A tyrosine near the N-terminus, flanked by an arginine and a leucine, is the landmark of this site on a putative restriction endonuclease domain-containing protein from Synechococcaceae. A helical minibinder of 63 residues was modelled against it. Nothing was measured at the bench, so the structures and outcomes here are all computed.

The target: MTLAARLDPYIRRYTFEEFHRLIESGQIEEPNQLELIDGLLVQKMTKGERHAAYCSRLYRLLVGLVQEQAIVRTQDPVQLPPNHEPEPDFAIVRFQQDEYRSRHPQPEDIYLIIEVADSSLTYDREVKLGLYAKAGIPNYWILNLQENCLETYSLPTGSGVYQKREAYTPEEKVGIPGIRAGELSLDQVFSIG

The starting binder: MREKIEKILIALIEEMKPEEFSKAIEELEKEGVDPDFRRKLIDKLFIEYGPKLYQMIKEDERQ

This is the structural model for those sequences.
């Protein structure tokens, strides 16, 4: 019996509506620190100064490259049916006139999800990768601060894997999926150190 | 008692010991510990240690 099977009878799984009501109710201490993963409430990992610095640098570069072609969302929810609502460090999403005021982005809206990984690397590679692939997120990037590289994943399958994986060094450039003339120079990202 | 089992489960998550974790849950079931207590405990562990607990679950599935 797997641990998953052992725990399943004890798990309270939330719908999106139940999760949002719970967050709004005040019943949870620090609700902004929670993600909904497979219907489960999961506390986000602590983010340090290095993570924040790379997020700030990457944000400025992405906005400059994406401009009006898409929307750059930072640490805001994406809604992945049936019951996942993570808050990725970045999501590059299709333009919507209301800026997703009426609903969070869903898989069909998303060109790219990026996680900036320092202490979270194992979680981003093993848990979030499977979640994003099963959801059909076409492109997933891990900015790997432990190894100073960018990992890119594409061609998702319903089994929770990506069929194409590449790794880029700081001396290389990478095209931003869905963005015309949007080439990110990784030396501008990793120059922080 | 309740605080002791919680500390043990947390340590097993942090040490990535899925088999021992599963056995500890099984013992709670065998001892007839209140089902509501067991469910709330597991909910709390997912809330507070979710990323590591998920990693442990994934590691167990690979073995």
């Amino acid at each position: 019996m797997t641990l998953a099977a052992r725990l399943d009878p004890y798990i309270r799984r939330y719908t999106f509506e139940e999760f949002h009501r719970l967050i709004e109710s005040g019943q949870i201490e620090e609700p902004n620190q929670l993600e909904l993963i497979d219907g489960l409430l999961v506390q986000k990992m602590t983010k340090g100064e290095r993570h924040a610095a790379y997020c700030s640098r990457l944000y400025r570069l992405l906005v400059g490259l994406v401009q009006e072609q898409a929307i750059v969302r930072t640490q805001d929810p994406v809604q992945l049916p049936p019951n996942h609502e993570p808050e990725p460090d970045f999501a590059i999403v299709r333009f919507q006139q209301d800026e997703y005021r009426s609903r969070h982005p869903q898989p069909e809206d998303i060109y790219l999800i990026i996680e900036v990984a320092d202490s979270s690397l194992t979680y981003d590679r093993e848990v979030k990768l499977g979640l994003y692939a099963k959801a059909g997120i076409p492109n997933y990037w891990i900015l790997n601060l432990q190894e100073n590289c960018l990992e890119t994943y594409s061609l998702p399958t319903g089994s929770g894997v990506y069929q194409k994986r590449e790794a880029y060094t700081p001396e290389e450039k990478v095209g931003i999926p869905g963005i015309r003339a949007g080439e990110l120079s990784l030396d501008q990202v990793f120059s922080i150190g | 008692m309740r605080e002791k089992i919680e500390k043990i489960l947390i340590a097993l998550i942090e040490e990535m010991k899925p088999e021992e974790f599963s056995k500890a849950i099984e013992e709670l079931e065998k001892e007839g510990v209140d089902p509501d207590f067991r469910r709330k405990l597991i909910d709390k562990l997912f809330i507070e240690y979710g990323p590591k607990l998920y990693q442990m679950i994934k590691e167990d599935e690979r073995q």

The binder's second helix lay against target Leu3, Arg6, Leu7 and that tyrosine, Tyr10. Its third helix crossed the target strand from Leu40 to Gln43 and reached the helix bearing Tyr123 and Val127. Each mutant was made from the working design, meaning the best sequence up to that point.

With p.Glu29Gln, predicted affinity stayed about level. Glu29, on the binder's second helix, had formed a salt bridge with target Arg6 and a hydrogen bond with Tyr10. Glutamine gave up the bridge but still bonded to and rested against the tyrosine, suggesting that this charge was dispensable. The swap was not kept.

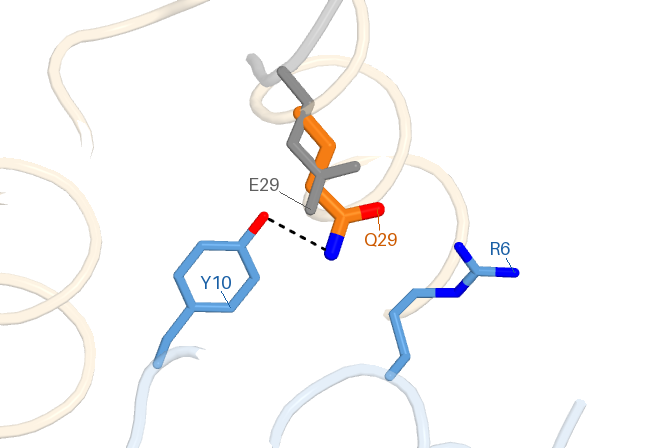
The p.Glu29Gln swap beside target Arg6 and Tyr10, with the old side chain gray, the new one orange and target residues blue. These views use one predicted model apiece and draw its polar contacts as dashes; only those that persist from model to model count as bonds in the text.

Predicted affinity rose sharply with p.Tyr54Leu. On the third helix, the binder's tyrosine had touched target Ile37, Leu40, Val42 and Val127 and hydrogen-bonded to the Ile37 backbone. Leucine settled among Ile37, Tyr123 and Val127. This largely hydrophobic patch may suit a compact aliphatic group better than a long, polar-tipped ring, even at the cost of a hydrogen bond. The mutant became the working design.

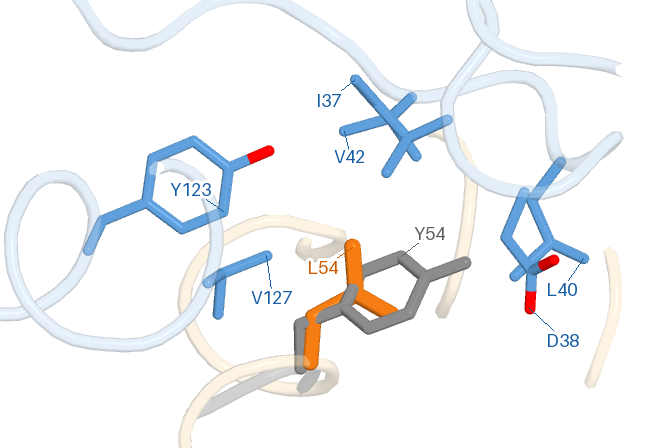
The p.Tyr54Leu swap among target Ile37, Leu40, Val42, Tyr123 and Val127.

The calculation was indifferent to p.Gln55Glu, and the working design stood. Glutamate has nearly the shape of glutamine, and it kept this third-helix position's packing with target Thr122 and Tyr123, along with the hydrogen bond to the Tyr123 backbone.

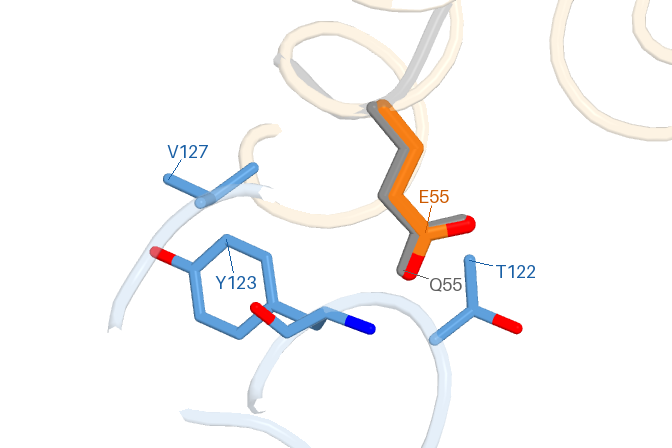
The p.Gln55Glu swap near target Thr122 and Tyr123.

The swap p.Phe46Tyr left predicted affinity about where it was and was set aside. Either ring reached from the third helix to target Leu7, Ile11 and Leu40, and the added hydroxyl found no hydrogen-bonding partner on the target.

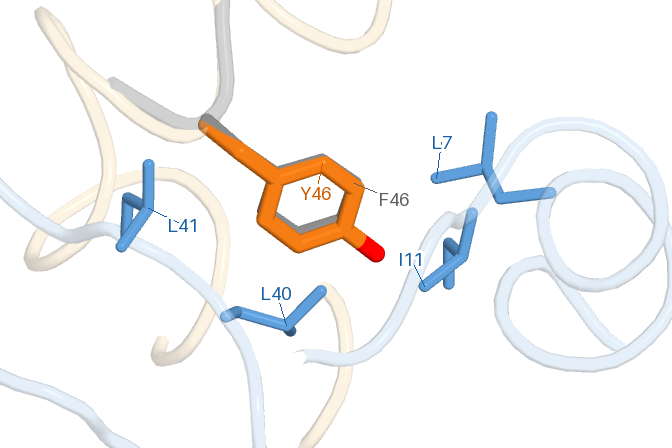
The p.Phe46Tyr swap with target Leu7, Ile11 and Leu40.

The mutant p.Pro51Lys was strongly disfavored by the calculation. Lysine met the same target residues as the third-helix proline, namely Val42, Met45 and Tyr123, while binder Ile42 lost touch with target Leu7. Those contacts hardly explain so large a drop, though a flexible, charged chain may be a poor substitute for a small, rigid ring in nonpolar surroundings.

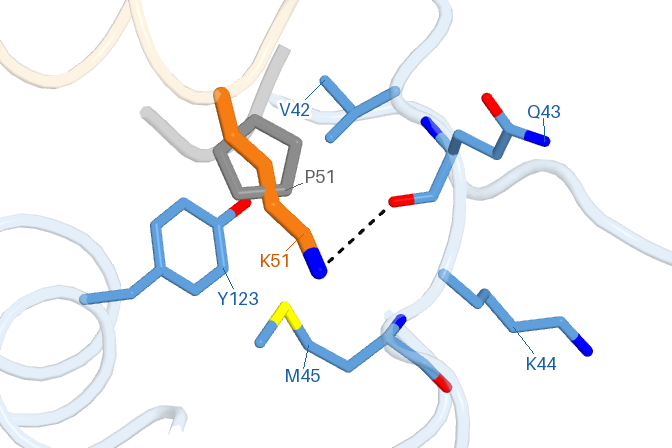
The p.Pro51Lys swap facing target Val42, Met45 and Tyr123.

For p.Glu29Arg/p.Gln55Glu, predicted affinity fell. Binder Arg29 lost both the salt bridge to target Arg6 and the hydrogen bond to Tyr10, which it now only grazed. Glu55 kept its position's contacts and had been neutral alone. Suspicion therefore falls on the new arginine, which also brought a positive charge near the target's own.

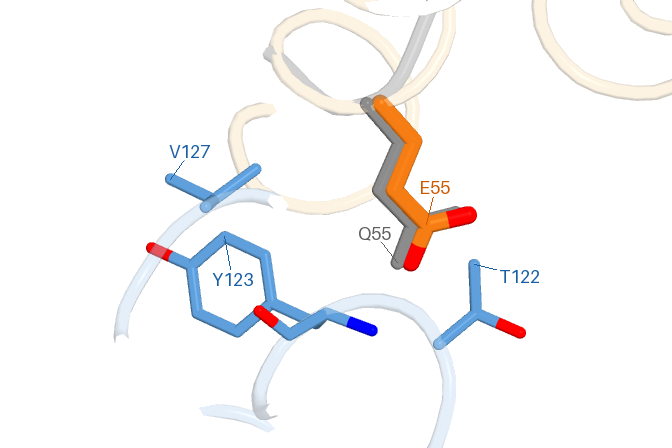
The p.Gln55Glu half of the pair, beside target Thr122 and Tyr123.

Together, p.Pro18Phe/p.Pro51Trp were predicted to destabilize the complex severely. On the second helix, Pro18 had brushed target Leu3, and phenylalanine found no lasting contact. Binder Trp51 held on to target Met45 and Tyr123 but lost Val42. The blame cannot be divided, although both this result and the lysine mutant fit a preference for something compact at position 51.

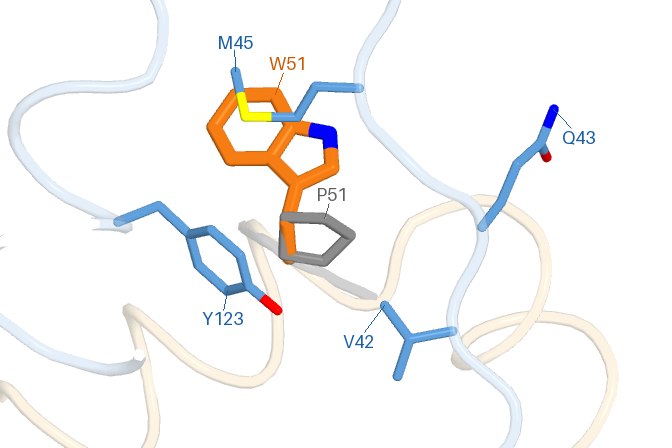
The p.Pro51Trp swap with target Val42, Met45 and Tyr123.

Predicted affinity fell steeply with p.Glu29Ala/p.Glu48Ser. Binder Ala29 still touched target Tyr10 but could make neither the hydrogen bond to it nor the bridge to Arg6. Position 48, on the third helix, only skimmed target Gln43 before and after. Neither swap was tested alone, but the Tyr10 hydrogen bond is a plausible factor, since the neutral glutamine mutant kept it and the arginine and alanine mutants did not.

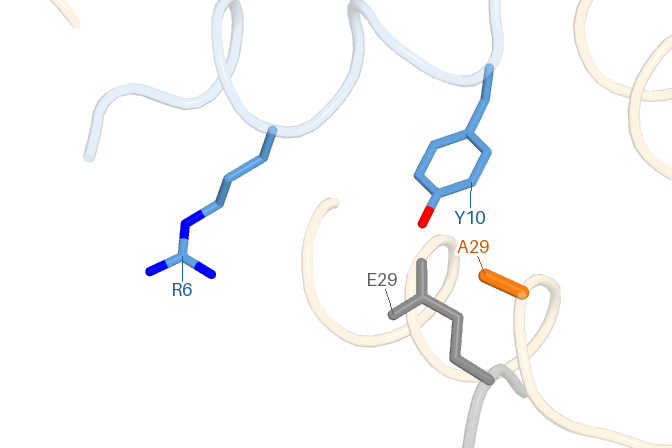
The p.Glu29Ala swap next to target Arg6 and Tyr10.

The pair p.Arg38Met/p.Gln55Glu was favored by the calculation. Arg38, on the binder's third helix, had hydrogen-bonded to target Tyr10 and leaned on it, and methionine kept only the packing. Glu55 again preserved its contacts with target Thr122 and Tyr123. Because that swap had done little alone, the gain probably involved methionine, whose uncharged, polarizable side chain suits an aromatic ring, though a joint effect remains possible. Both swaps joined Leu54 in the working design.

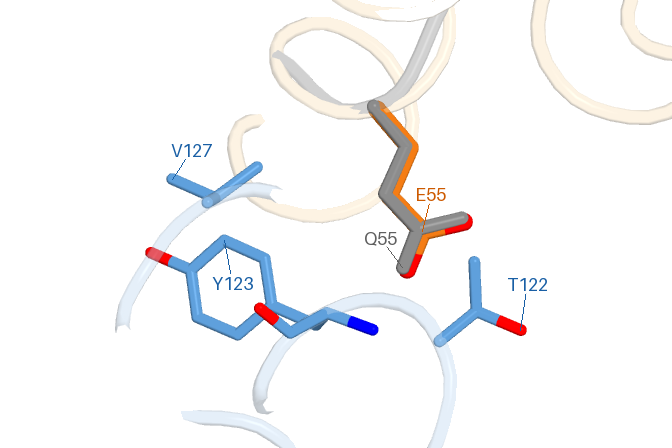
The p.Gln55Glu swap alongside target Thr122, Tyr123 and Val127.

The calculation heavily disfavored p.Phe21Tyr/p.Gly50Ala. Phe21 on the second helix had nestled against target Leu3 and Leu7, and Gly50 on the third had lain just within reach of target Val42. The mutant could not be placed reliably, so it offers no contacts to interpret. A hydroxyl among leucines or a methyl crowding the strand could each be costly, but both ideas are conjecture.

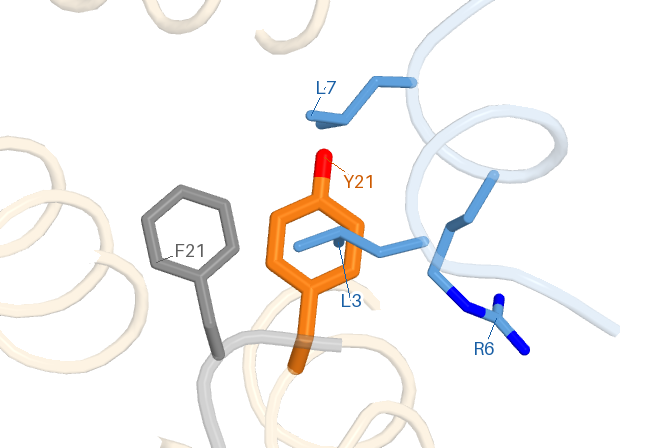
The p.Phe21Tyr swap, laid onto the earlier design's pose, with target Leu3, Arg6 and Leu7.

With p.Ile47Lys/p.Lys58Val, both on the third helix, predicted affinity scarcely moved. Like isoleucine, Lys47 lay against target Leu41 and made backbone hydrogen bonds to Leu41 and Gln43, which need no particular side chain. Binder Lys58 had rested on target Glu126, whereas valine only brushed Glu126 and Val127. Neither swap was retained.

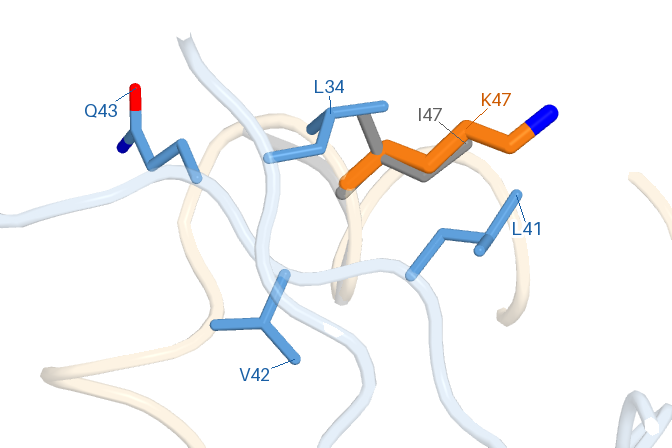
The p.Ile47Lys swap by target Leu34, Leu41 and Gln43.

The combination p.Asp43His/p.Ile47Lys was predicted neither to stabilize nor to destabilize the complex appreciably. On the third helix, Asp43 had hardly reached target Arg12 and Tyr14, while histidine packed against Tyr14 and Leu41. Binder Lys47 shifted its packing to target Leu34 and kept its backbone bonds. The new contacts brought no clear benefit, and the working design stayed.

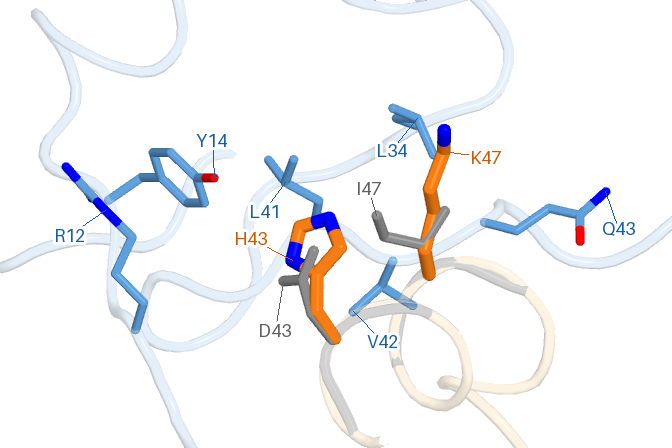
The p.Asp43His/p.Ile47Lys swaps with target Arg12, Tyr14, Leu34 and Leu41.

Predicted affinity held steady for p.Ile47Lys/p.Glu48Lys, which was not adopted. Binder position 47 kept its backbone bonds and its contact with target Leu41. Position 48 stayed at the fringe of target Gln43 despite its reversed charge.

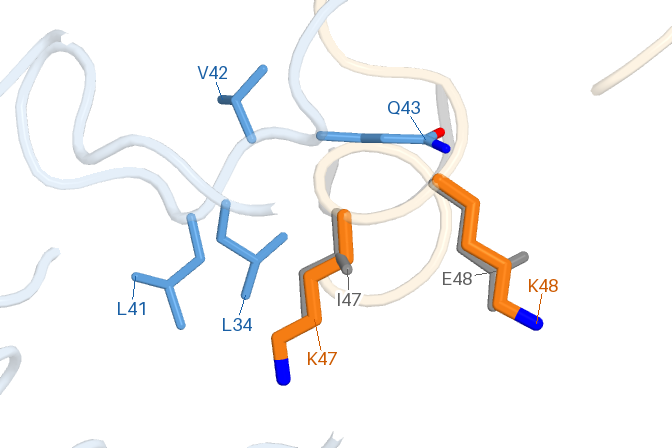
The p.Ile47Lys/p.Glu48Lys swaps along target Leu41, Val42 and Gln43.

On its own, p.Ile47Lys came out about even in the calculation, so isoleucine remained. Lysine still lay on target Leu41 and bonded to the Gln43 backbone, although the backbone bond to Leu41 was absent this time. Its hydrocarbon stem can apparently stand in for isoleucine here.

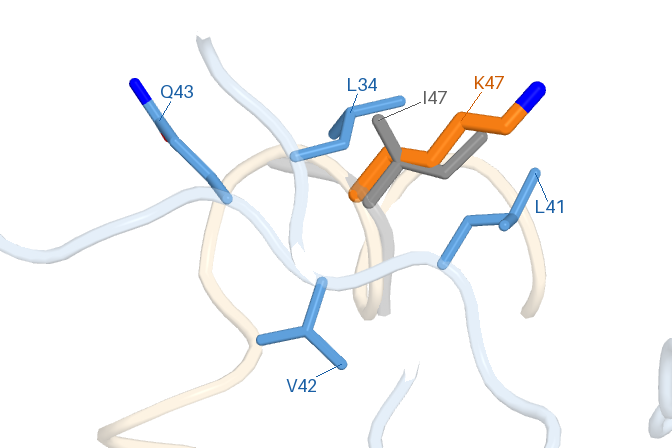
The lone p.Ile47Lys swap near target Leu41 and Gln43.

The single swap p.Glu48Lys made no real difference to predicted affinity and was left out. Glutamate and lysine both made only glancing contact with target Gln43, which may be why the sign of the charge mattered so little.

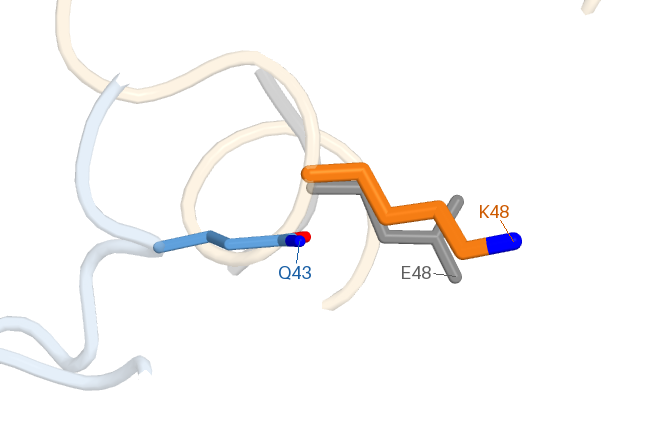
The p.Glu48Lys swap beside target Gln43.

The mutant p.Glu26Gln/p.Met38Leu was neither favored nor disfavored by the calculation. On the second helix, Gln26 stayed against target Arg6 but gave up glutamate's salt bridge, perhaps affordable with binder Glu29 still in place. Leucine covered target Tyr10 as methionine had, consistent with nonpolar packing being enough at position 38. The working design was unchanged.

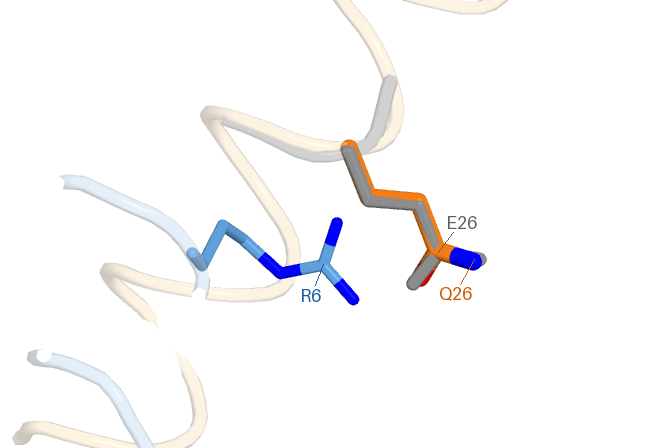
The p.Glu26Gln swap facing target Arg6.

A large fall in predicted affinity followed p.Ile25Val/p.Gly50Pro. On the second helix, the shorter valine kept target Arg6 but no longer reached Leu7. Binder Pro50 pressed on target Val42 and Gln43, while nearby Ile47 lost its packing on target Leu41 and its backbone bonds to Leu41 and Gln43. Proline may have pried the binder away from the strand, though neither swap was tested separately.

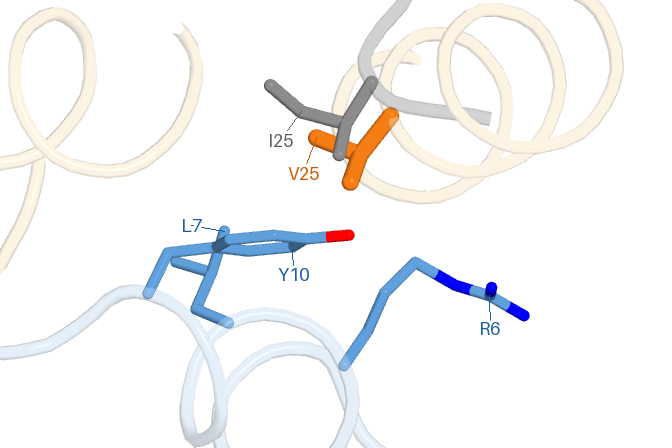
The p.Ile25Val swap with target Arg6, Leu7 and Tyr10.

Near the binder's C-terminus, p.Glu61Phe/p.Arg62Val was predicted to destabilize the complex greatly. Glu61 had only skirted target Ala4, and phenylalanine lay against target Asp38 instead. Valine lost Arg62's salt bridge to target Glu126 and made no stable contact. Binder Lys58 picked up a bridge to Glu126, while Asp60 traded its hydrogen bond and packing with target Leu3 for contacts with Thr2 and Ala4. Either swap, or the rearrangement around them, could be responsible.

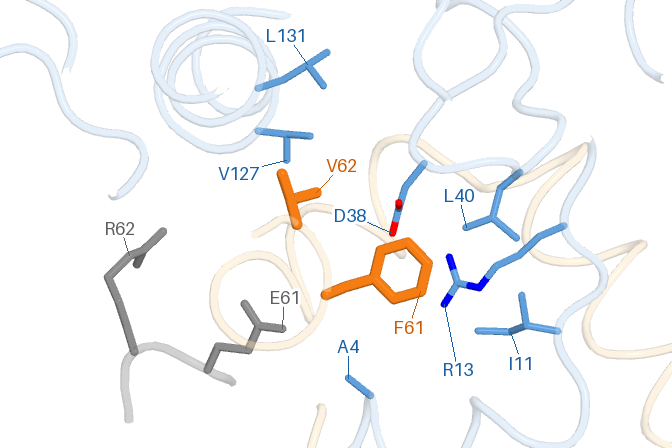
The p.Glu61Phe/p.Arg62Val swaps, with the old binder laid onto the new pose, near target Ala4, Asp38 and Leu40.

The best design overall carried p.Arg38Met/p.Tyr54Leu/p.Gln55Glu. Its interface was modelled with confidence, and its predicted affinity was far above that of the starting binder.

Its sequence: MREKIEKILIALIEEMKPEEFSKAIEELEKEGVDPDFMRKLIDKLFIEYGPKLLEMIKEDERQ

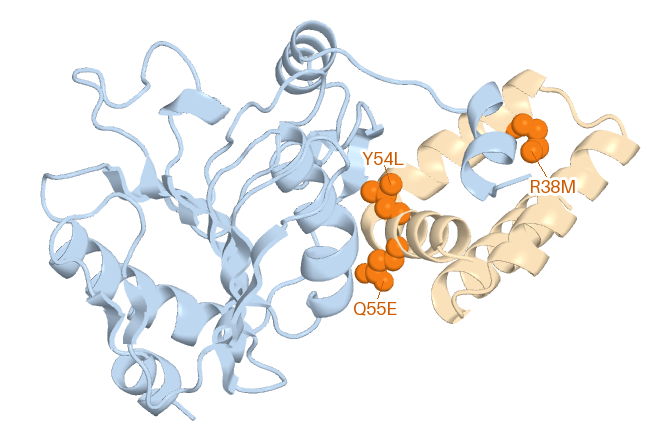
The whole final complex, with the target pale blue, the binder pale orange and the side chains of p.Arg38Met/p.Tyr54Leu/p.Gln55Glu as orange spheres.

For this target, the predictions favor compact, nonpolar side chains on the patch around Tyr123. The clearest cases are binder Leu54, against target Ile37, Tyr123 and Val127, and binder Pro51, against Val42, Met45 and Tyr123. Target Tyr10 appears best served by methionine or leucine at binder position 38 and a hydrogen-bonding glutamate or glutamine at 29. Hydrophobic binder residues Phe21, Ile25, Ile42 and Phe46 cover the target's N-terminal stretch, with tyrosine tolerated at 46. Position 47 holds the target strand through its backbone and accepts isoleucine or lysine, while 55 accepts glutamine or glutamate.

The predictions argue against lysine at binder position 51. With less certainty, because the swaps came in pairs, they also discourage a bulky ring there, arginine or alanine at 29, anything larger than glycine at 50, and hydrophobic replacements for Glu61 and Arg62, the latter a salt-bridge partner of target Glu126.